# Minibinder design against an Araneus ventricosus SGNH hydrolase-type esterase domain-containing protein

Target sequence: MKVLVLGDFMIKYLSELLSQSEIEVRSFPGIRMEGLTNRLTSLSLNSYDIILIHVGTNNSTEDLSGIVQNFDCLFDTILALNPKFKVLISGVIPQLPNRFRHDFGVNDTFWLEHNKKIEVINSELKKLSVSRGYIFFKAEFWMLERMFW

Starting binder: MKYKQTIKLRGKEVVLEGETQVELLIEFYMLAAHVAATGRPPTDEEIEQIRDFVRRNRDVFNRR

Computed backbone of the complex, before any changes:
Amino acid sequence: MKVLVLGDFMIKYLSELLSQSEIEVRSFPGIRMEGLTNRLTSLSLNSYDIILIHVGTNNSTEDLSGIVQNFDCLFDTILALNPKFKVLISGVIPQLPNRFRHDFGVNDTFWLEHNKKIEVINSELKKLSVSRGYIFFKAEFWMLERMFW
Amino acid sequence: MKYKQTIKLRGKEVVLEGETQVELLIEFYMLAAHVAATGRPPTDEEIEQIRDFVRRNRDVFNRR
């Protein structure tokens, strides 16, 4: 089985570790869902059986209805490219305040509201993924101590 | 029926285990993400916690 892992900057840090097996990693730092959708049409994906996608962090400040539309469009593109893909969707990871910013620890209300929105985004992403027969999971339960990769 | 793969994470050999290739991938991805975040090898407890997560979600992960 050939596996491709696609995503934003988080995927960059996994590349060395994942290269120990037949997993190919393609990282696009800063990419948004719509950007990844465009990239999919130019990537040669026919040789992969499984794709794992991690994207959405860079969309998290956008309007929720637009974010859901962008996920829907991404999934339509995946289906059009190859309906036989086994697709895994890695949920958007909550953000902790950047400890190097001048506002670190000063206004936790912003980060609480931001992470609540991420929970809503992931709820919608999970529903959409399940409706397409895709696997949704979150890789977050030990990553609480690191905010930036 | 089990799939197994040995990987090295920050110098520690870890045996990935799963009922399917999808389970192996999820286990590997989650361990790699954790190791990248912590900067250290995973503890045996952390490895077992990820294995338990995969077991609890096996029905979901093996659909299709």

All structures here were computed, as was every judgment that an edit strengthens, weakens or preserves binding; nothing was measured.

## The two helices and the first strand

Judged against the starting design, Ala33→Leu, Ile50→Met and Val60→Ile together conferred no change in predicted binding. The binder shifted: Leu33 on its first helix met target Leu14 instead of Met143, while Met50 on its second helix left target Phe141 and Trp142 for Met143. Position 60 still only grazed target Ile135. One set of hydrophobic contacts had apparently been traded for a comparable one, and the starting design stayed the running best.

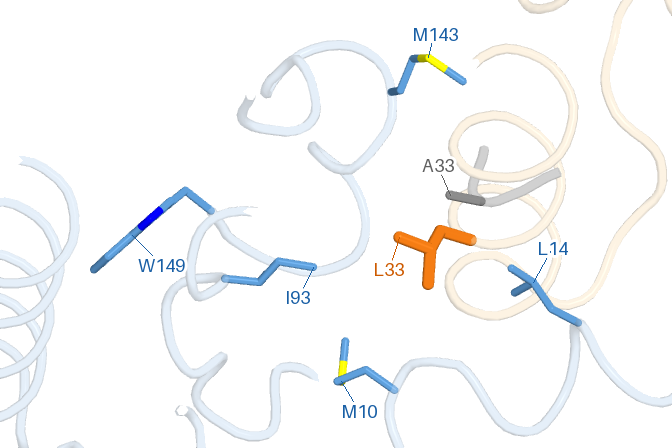
Ala33→Leu near target Leu14 and Met143, with the old side chain gray, the new one orange and target residues blue. In every panel, a dashed line is a polar contact in that particular model; only those that persist from model to model count as bonds in the text.

The Tyr29→Glu mutant was predicted to leave the binder far less able to bind. From the first helix, Tyr29 had nestled among target Ile11, Leu14, Leu52 and Phe137 and hydrogen-bonded to Ser90. Glutamate bonded to target His54 and Ser90 but lost Ile11 and Leu14, and the binder moved. Those bonds probably could not pay for removing a ring and putting a charge in an oily pocket.

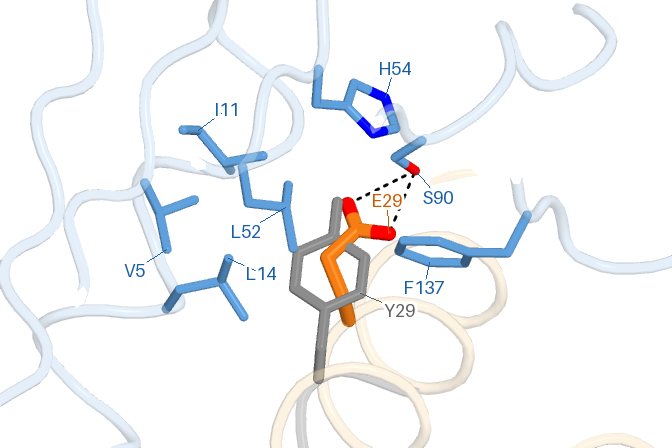
Tyr29→Glu among target Ile11, Leu14, Leu52, His54, Ser90 and Phe137.

Were the binder to take on Gln5→Glu, the expected result would be no change in binding. On the first strand, a glancing contact became a hydrogen bond to target Ser21. Such a bond at the rim competes with water and may be worth little.

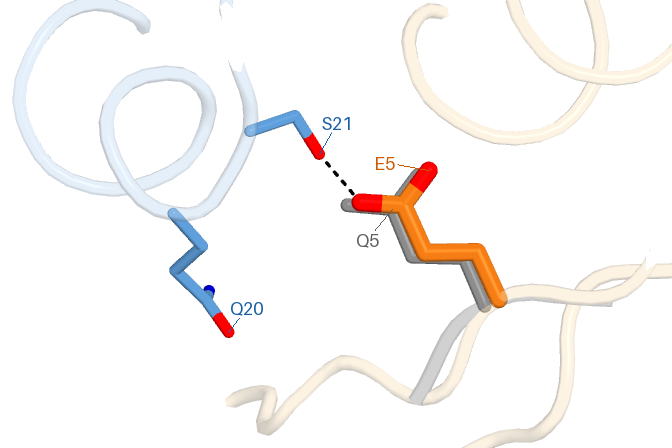
Gln5→Glu beside target Gln20 and Ser21.

For the binder carrying Phe61→Leu, the modelled association was disfavored relative to the running best. Near the end of the second helix, Phe61 had rested on target Ile135 and Phe137. Leucine only brushed Ile135, suggesting that this patch needs the reach of an aromatic ring.

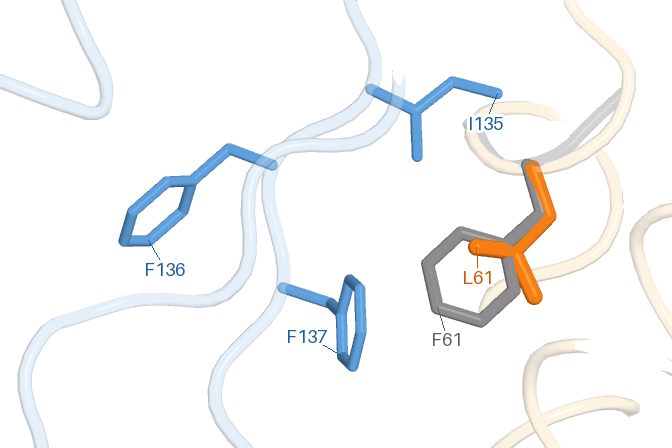
Phe61→Leu by target Ile135 and Phe137.

Judged against the running best, Gln5→His, Phe61→Trp and Arg63→Leu left predicted binding about the same. Trp61 covered target Ile135 and Phe137 and added a hydrogen bond to the Phe136 backbone, consistent with a preference for aromatics here. His5 bonded to target Ser21, and position 63, in the binder's tail, had no lasting contact before or after.

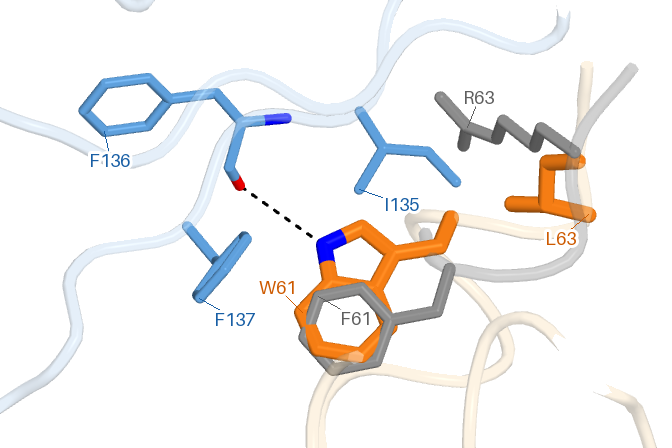
Phe61→Trp and Arg63→Leu with target Ile135, Phe136 and Phe137.

## The first helix and its flanks

The mutant combining Gln5→Glu, Phe28→Lys and Ala33→Gln was predicted to be better able to bind, and became the running best. Glu5 again bonded to target Ser21. On the first helix, Lys28 lay against Ser21, giving up the phenylalanine's contacts with target Leu17, Leu18 and Ile23, while the longer Gln33 reached target Leu14 and Ile93 instead of Met143. Binder Tyr29 gained a hydrogen bond to target His54, and binder Arg56 a salt bridge to target Glu140. Gln5→Glu had been neutral alone, so the gain probably involved the other edits, whose effects were not separated.

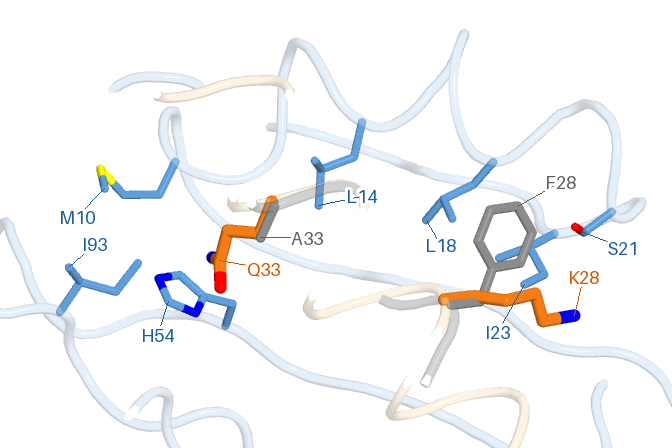
Phe28→Lys and Ala33→Gln near target Leu14, Leu18, Ser21, Ile23 and Ile93.

Were the binder to take on Leu9→Arg, Ile26→Gly and Tyr29→Leu, the expected result would be a large loss of binding. Arg9 on the first strand formed a salt bridge with target Glu16, but Gly26 abandoned target Leu88 and Phe137, and Leu29 lost the bonds to target His54 and Ser90. The binder shifted. Thinner central packing was a likely cause, and glycine can also weaken a helix, but no one edit could be blamed.

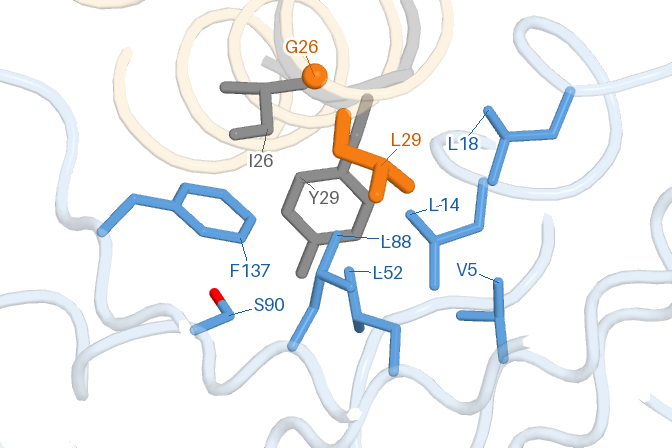
Tyr29→Leu and Ile26→Gly facing target Leu52, Leu88, Ser90 and Phe137.

For the binder carrying Ile50→Val, the modelled association was on par with the running best. Binder Ile50 had only skimmed target Met143, and valine settled against Phe141. This second-helix position seemed to accept hydrophobic side chains of several sizes.

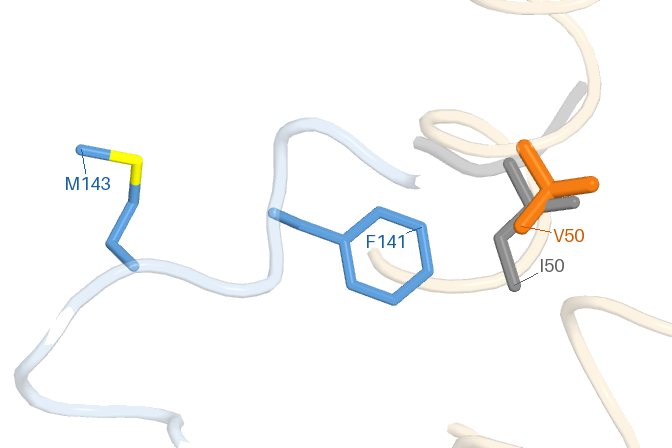
Ile50→Val near target Phe141 and Met143.

## The first strand and the pocket at target Ser90

Judged against the running best, Lys8→Val, Leu9→Phe and Tyr29→His conferred greatly diminished predicted binding. Val8 kept the backbone hydrogen bond to target Gln20, and Phe9 stayed on target Leu17. His29 still bonded to target Ser90 but lost Ile11, Leu14 and His54. That made the pocket the leading suspect, though the strand edits could have contributed.

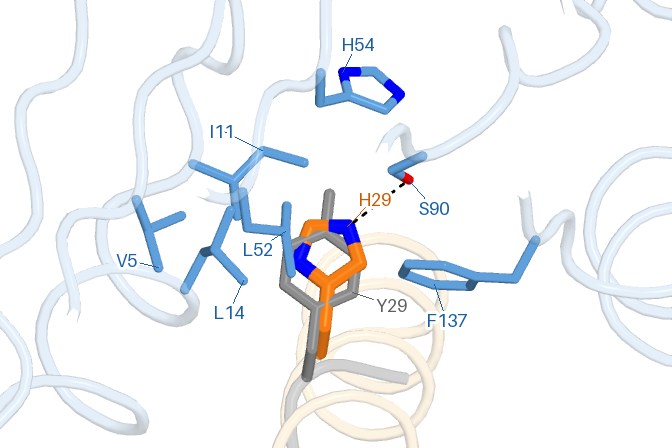
Tyr29→His among target Ile11, Leu14, His54 and Ser90.

The Lys8→Tyr mutant was predicted to be just as able to bind. Binder position 8 held target Gln20 through a backbone hydrogen bond, which tyrosine made equally well, so the side chain probably mattered little.

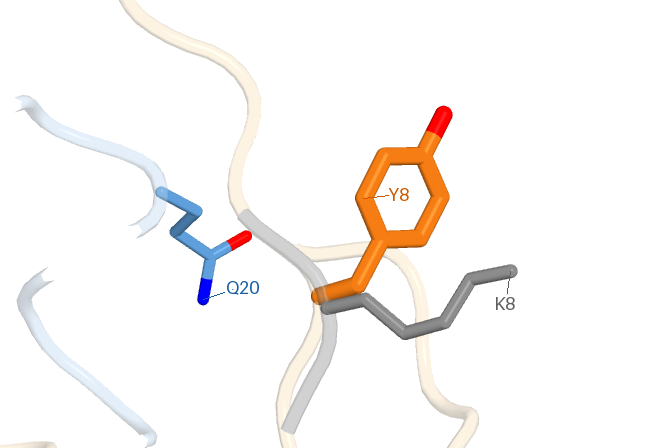
Lys8→Tyr beside target Gln20.

Were the binder to take on Ile7→Leu, Leu9→Pro and Phe53→Leu, no change in binding would be expected. On the strand, Leu7 kept target Gln20 and added Leu17, which Pro9 also touched. On the second helix, Leu53 lay against target Glu140 as phenylalanine had. The preserved contacts may explain the tolerance.

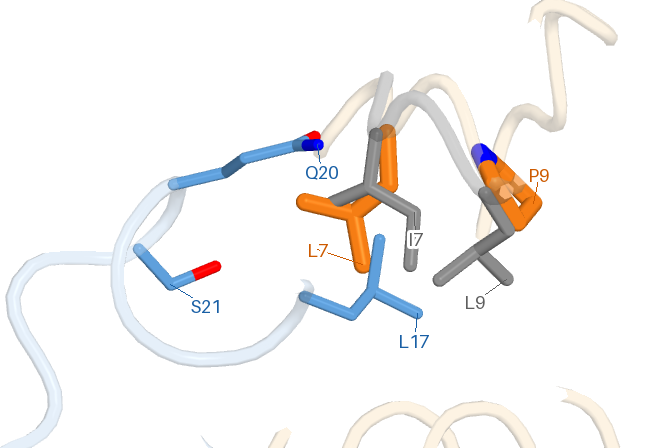
Ile7→Leu and Leu9→Pro near target Leu17 and Gln20.

## The target's sheet and adjoining pocket

For the binder carrying Leu25→Met, the modelled association was disfavored. From the first helix, Leu25 had pressed on target Val3, Ile50, Leu52 and Leu88. Methionine exchanged target Ile50 for Ile23, and binder Lys28 lost target Ser21. These modest changes did not clearly explain the drop, although branched leucine may fit the sheet more snugly than flexible methionine.

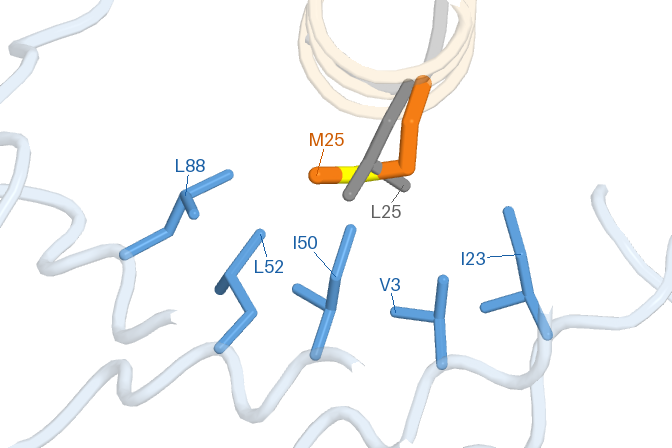
Leu25→Met against target Val3, Ile23, Ile50, Leu52 and Leu88.

Judged against the running best, Tyr29→His alone conferred diminished predicted binding. The smaller, more polar ring again kept target Ser90 but lost Ile11, Leu14 and His54, presumably underfilling the pocket. The drop was milder than with Lys8→Val and Leu9→Phe included, suggesting that one or both had added a cost.

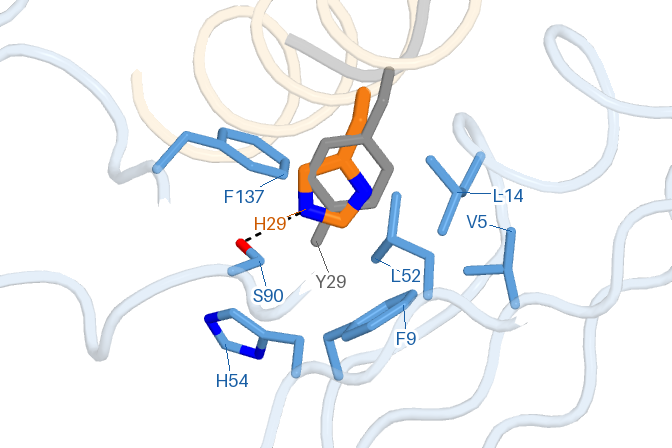
Tyr29→His with target Leu14, Leu52, His54, Ser90 and Phe137.

The mutant with Ile7→Asn, Leu9→Ile and Tyr29→Ile was predicted to be less able to bind. Asn7 hydrogen-bonded to target Ser19 and the Leu17 backbone, and Ile9 added target Tyr13. Ile29 found hydrophobic partners but lost target His54 and Ser90. The binder shifted, breaking its backbone bond to target Gln20. The result fitted a need for a ring at position 29 without isolating it.

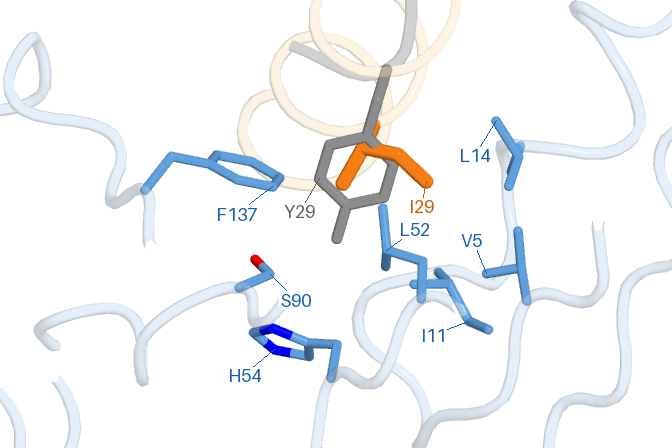
Tyr29→Ile among target Val5, Leu14, Leu52, Ser90 and Phe137.

## The surface around target Met143

Were the binder to take on Gln33→His, the expected result would be no change in binding. Histidine kept target Leu14 and exchanged Ile93 for Ala139. Binder Arg56 lost its salt bridge to target Glu140, so that pairing appeared dispensable here.

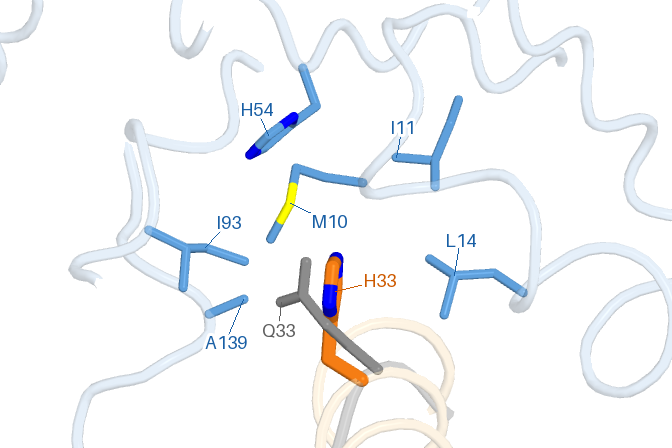
Gln33→His near target Leu14, Ile93 and Ala139.

For the binder carrying His34→Leu, the modelled association was favored, making this mutant the running best. Late in the first helix, His34 had scarcely reached target Met143. Leucine packed against it, and binder Ala37 gained target Met147. A nonpolar, helix-friendly side chain probably suited this methionine patch, even though binder Arg40 now sat close to the like-charged target Arg146.

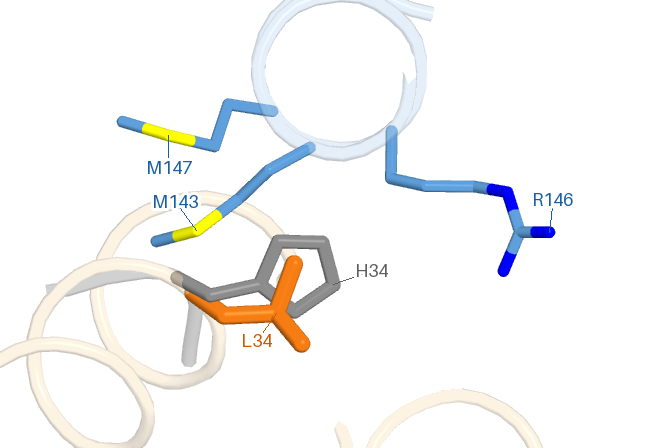
His34→Leu by target Met143, Arg146 and Met147.

Judged against the running best, Met30→Tyr conferred no change in predicted binding. Tyrosine kept the methionine's contacts with target Phe137 and Met143, added Met147 and Phe148, and bonded to the Ala139 backbone. However, its neighbor Tyr29 lost the bonds to target His54 and Ser90, and binder Leu25 left target Leu88, perhaps cancelling the gains.

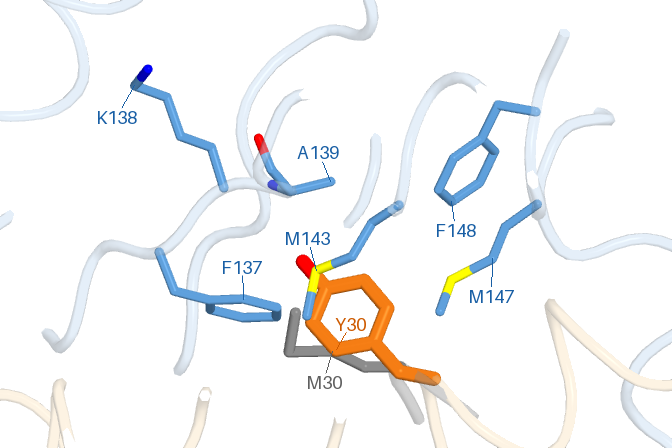
Met30→Tyr among target Phe137, Ala139, Met143, Met147 and Phe148.

The mutant with Lys8→Thr, Tyr29→Phe and Met30→Gln was predicted to be just as able to bind. Thr8 kept the backbone bond to target Gln20, and Gln30 still lay on target Phe137 and Met143. Phe29 could not hydrogen-bond, yet it held target Leu14, Leu52 and Phe137 and also reached Val5 and Ile11. In this combination at least, the six-membered ring seemed to matter more than tyrosine's hydroxyl.

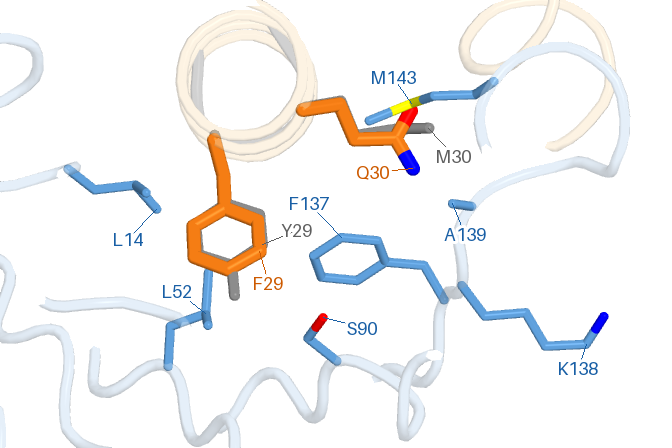
Tyr29→Phe and Met30→Gln against target Leu14, Leu52, Ser90, Phe137 and Met143.

## The whole interface

The best design carried Gln5→Glu, Phe28→Lys, Ala33→Gln and His34→Leu. It was predicted to bind far better than the starting design, with a confidently modelled interface.

Final binder: MKYKETIKLRGKEVVLEGETQVELLIEKYMLAQLVAATGRPPTDEEIEQIRDFVRRNRDVFNRR

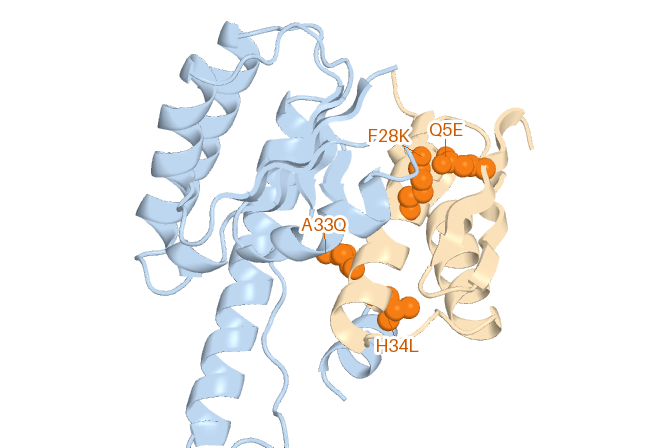
The final complex, with the target pale blue, the binder pale orange and side chains that differ from the start as orange spheres.

The predictions favor a binder helix laid across the target's hydrophobic face. Binder position 29 needs tyrosine, or probably phenylalanine, in the pocket lined by target Leu14, Leu52, Ser90 and Phe137. Leucine suits position 25, over target Val3, Leu52 and Leu88, and position 34, against target Met143. Position 61 prefers a large aromatic on target Ile135 and Phe137. Isoleucine at 26 is worth retaining, as is the Lys28 and Gln33 pair, though their separate contributions remain unknown.

Binder positions 5, 8, 30 and 50 appear more forgiving, and extra hydrogen bonds at the rim did not reliably improve predicted binding. The predictions argue against glutamate, histidine or an aliphatic side chain at 29, methionine at 25 and leucine at 61, and against giving up central packing for peripheral polar contacts.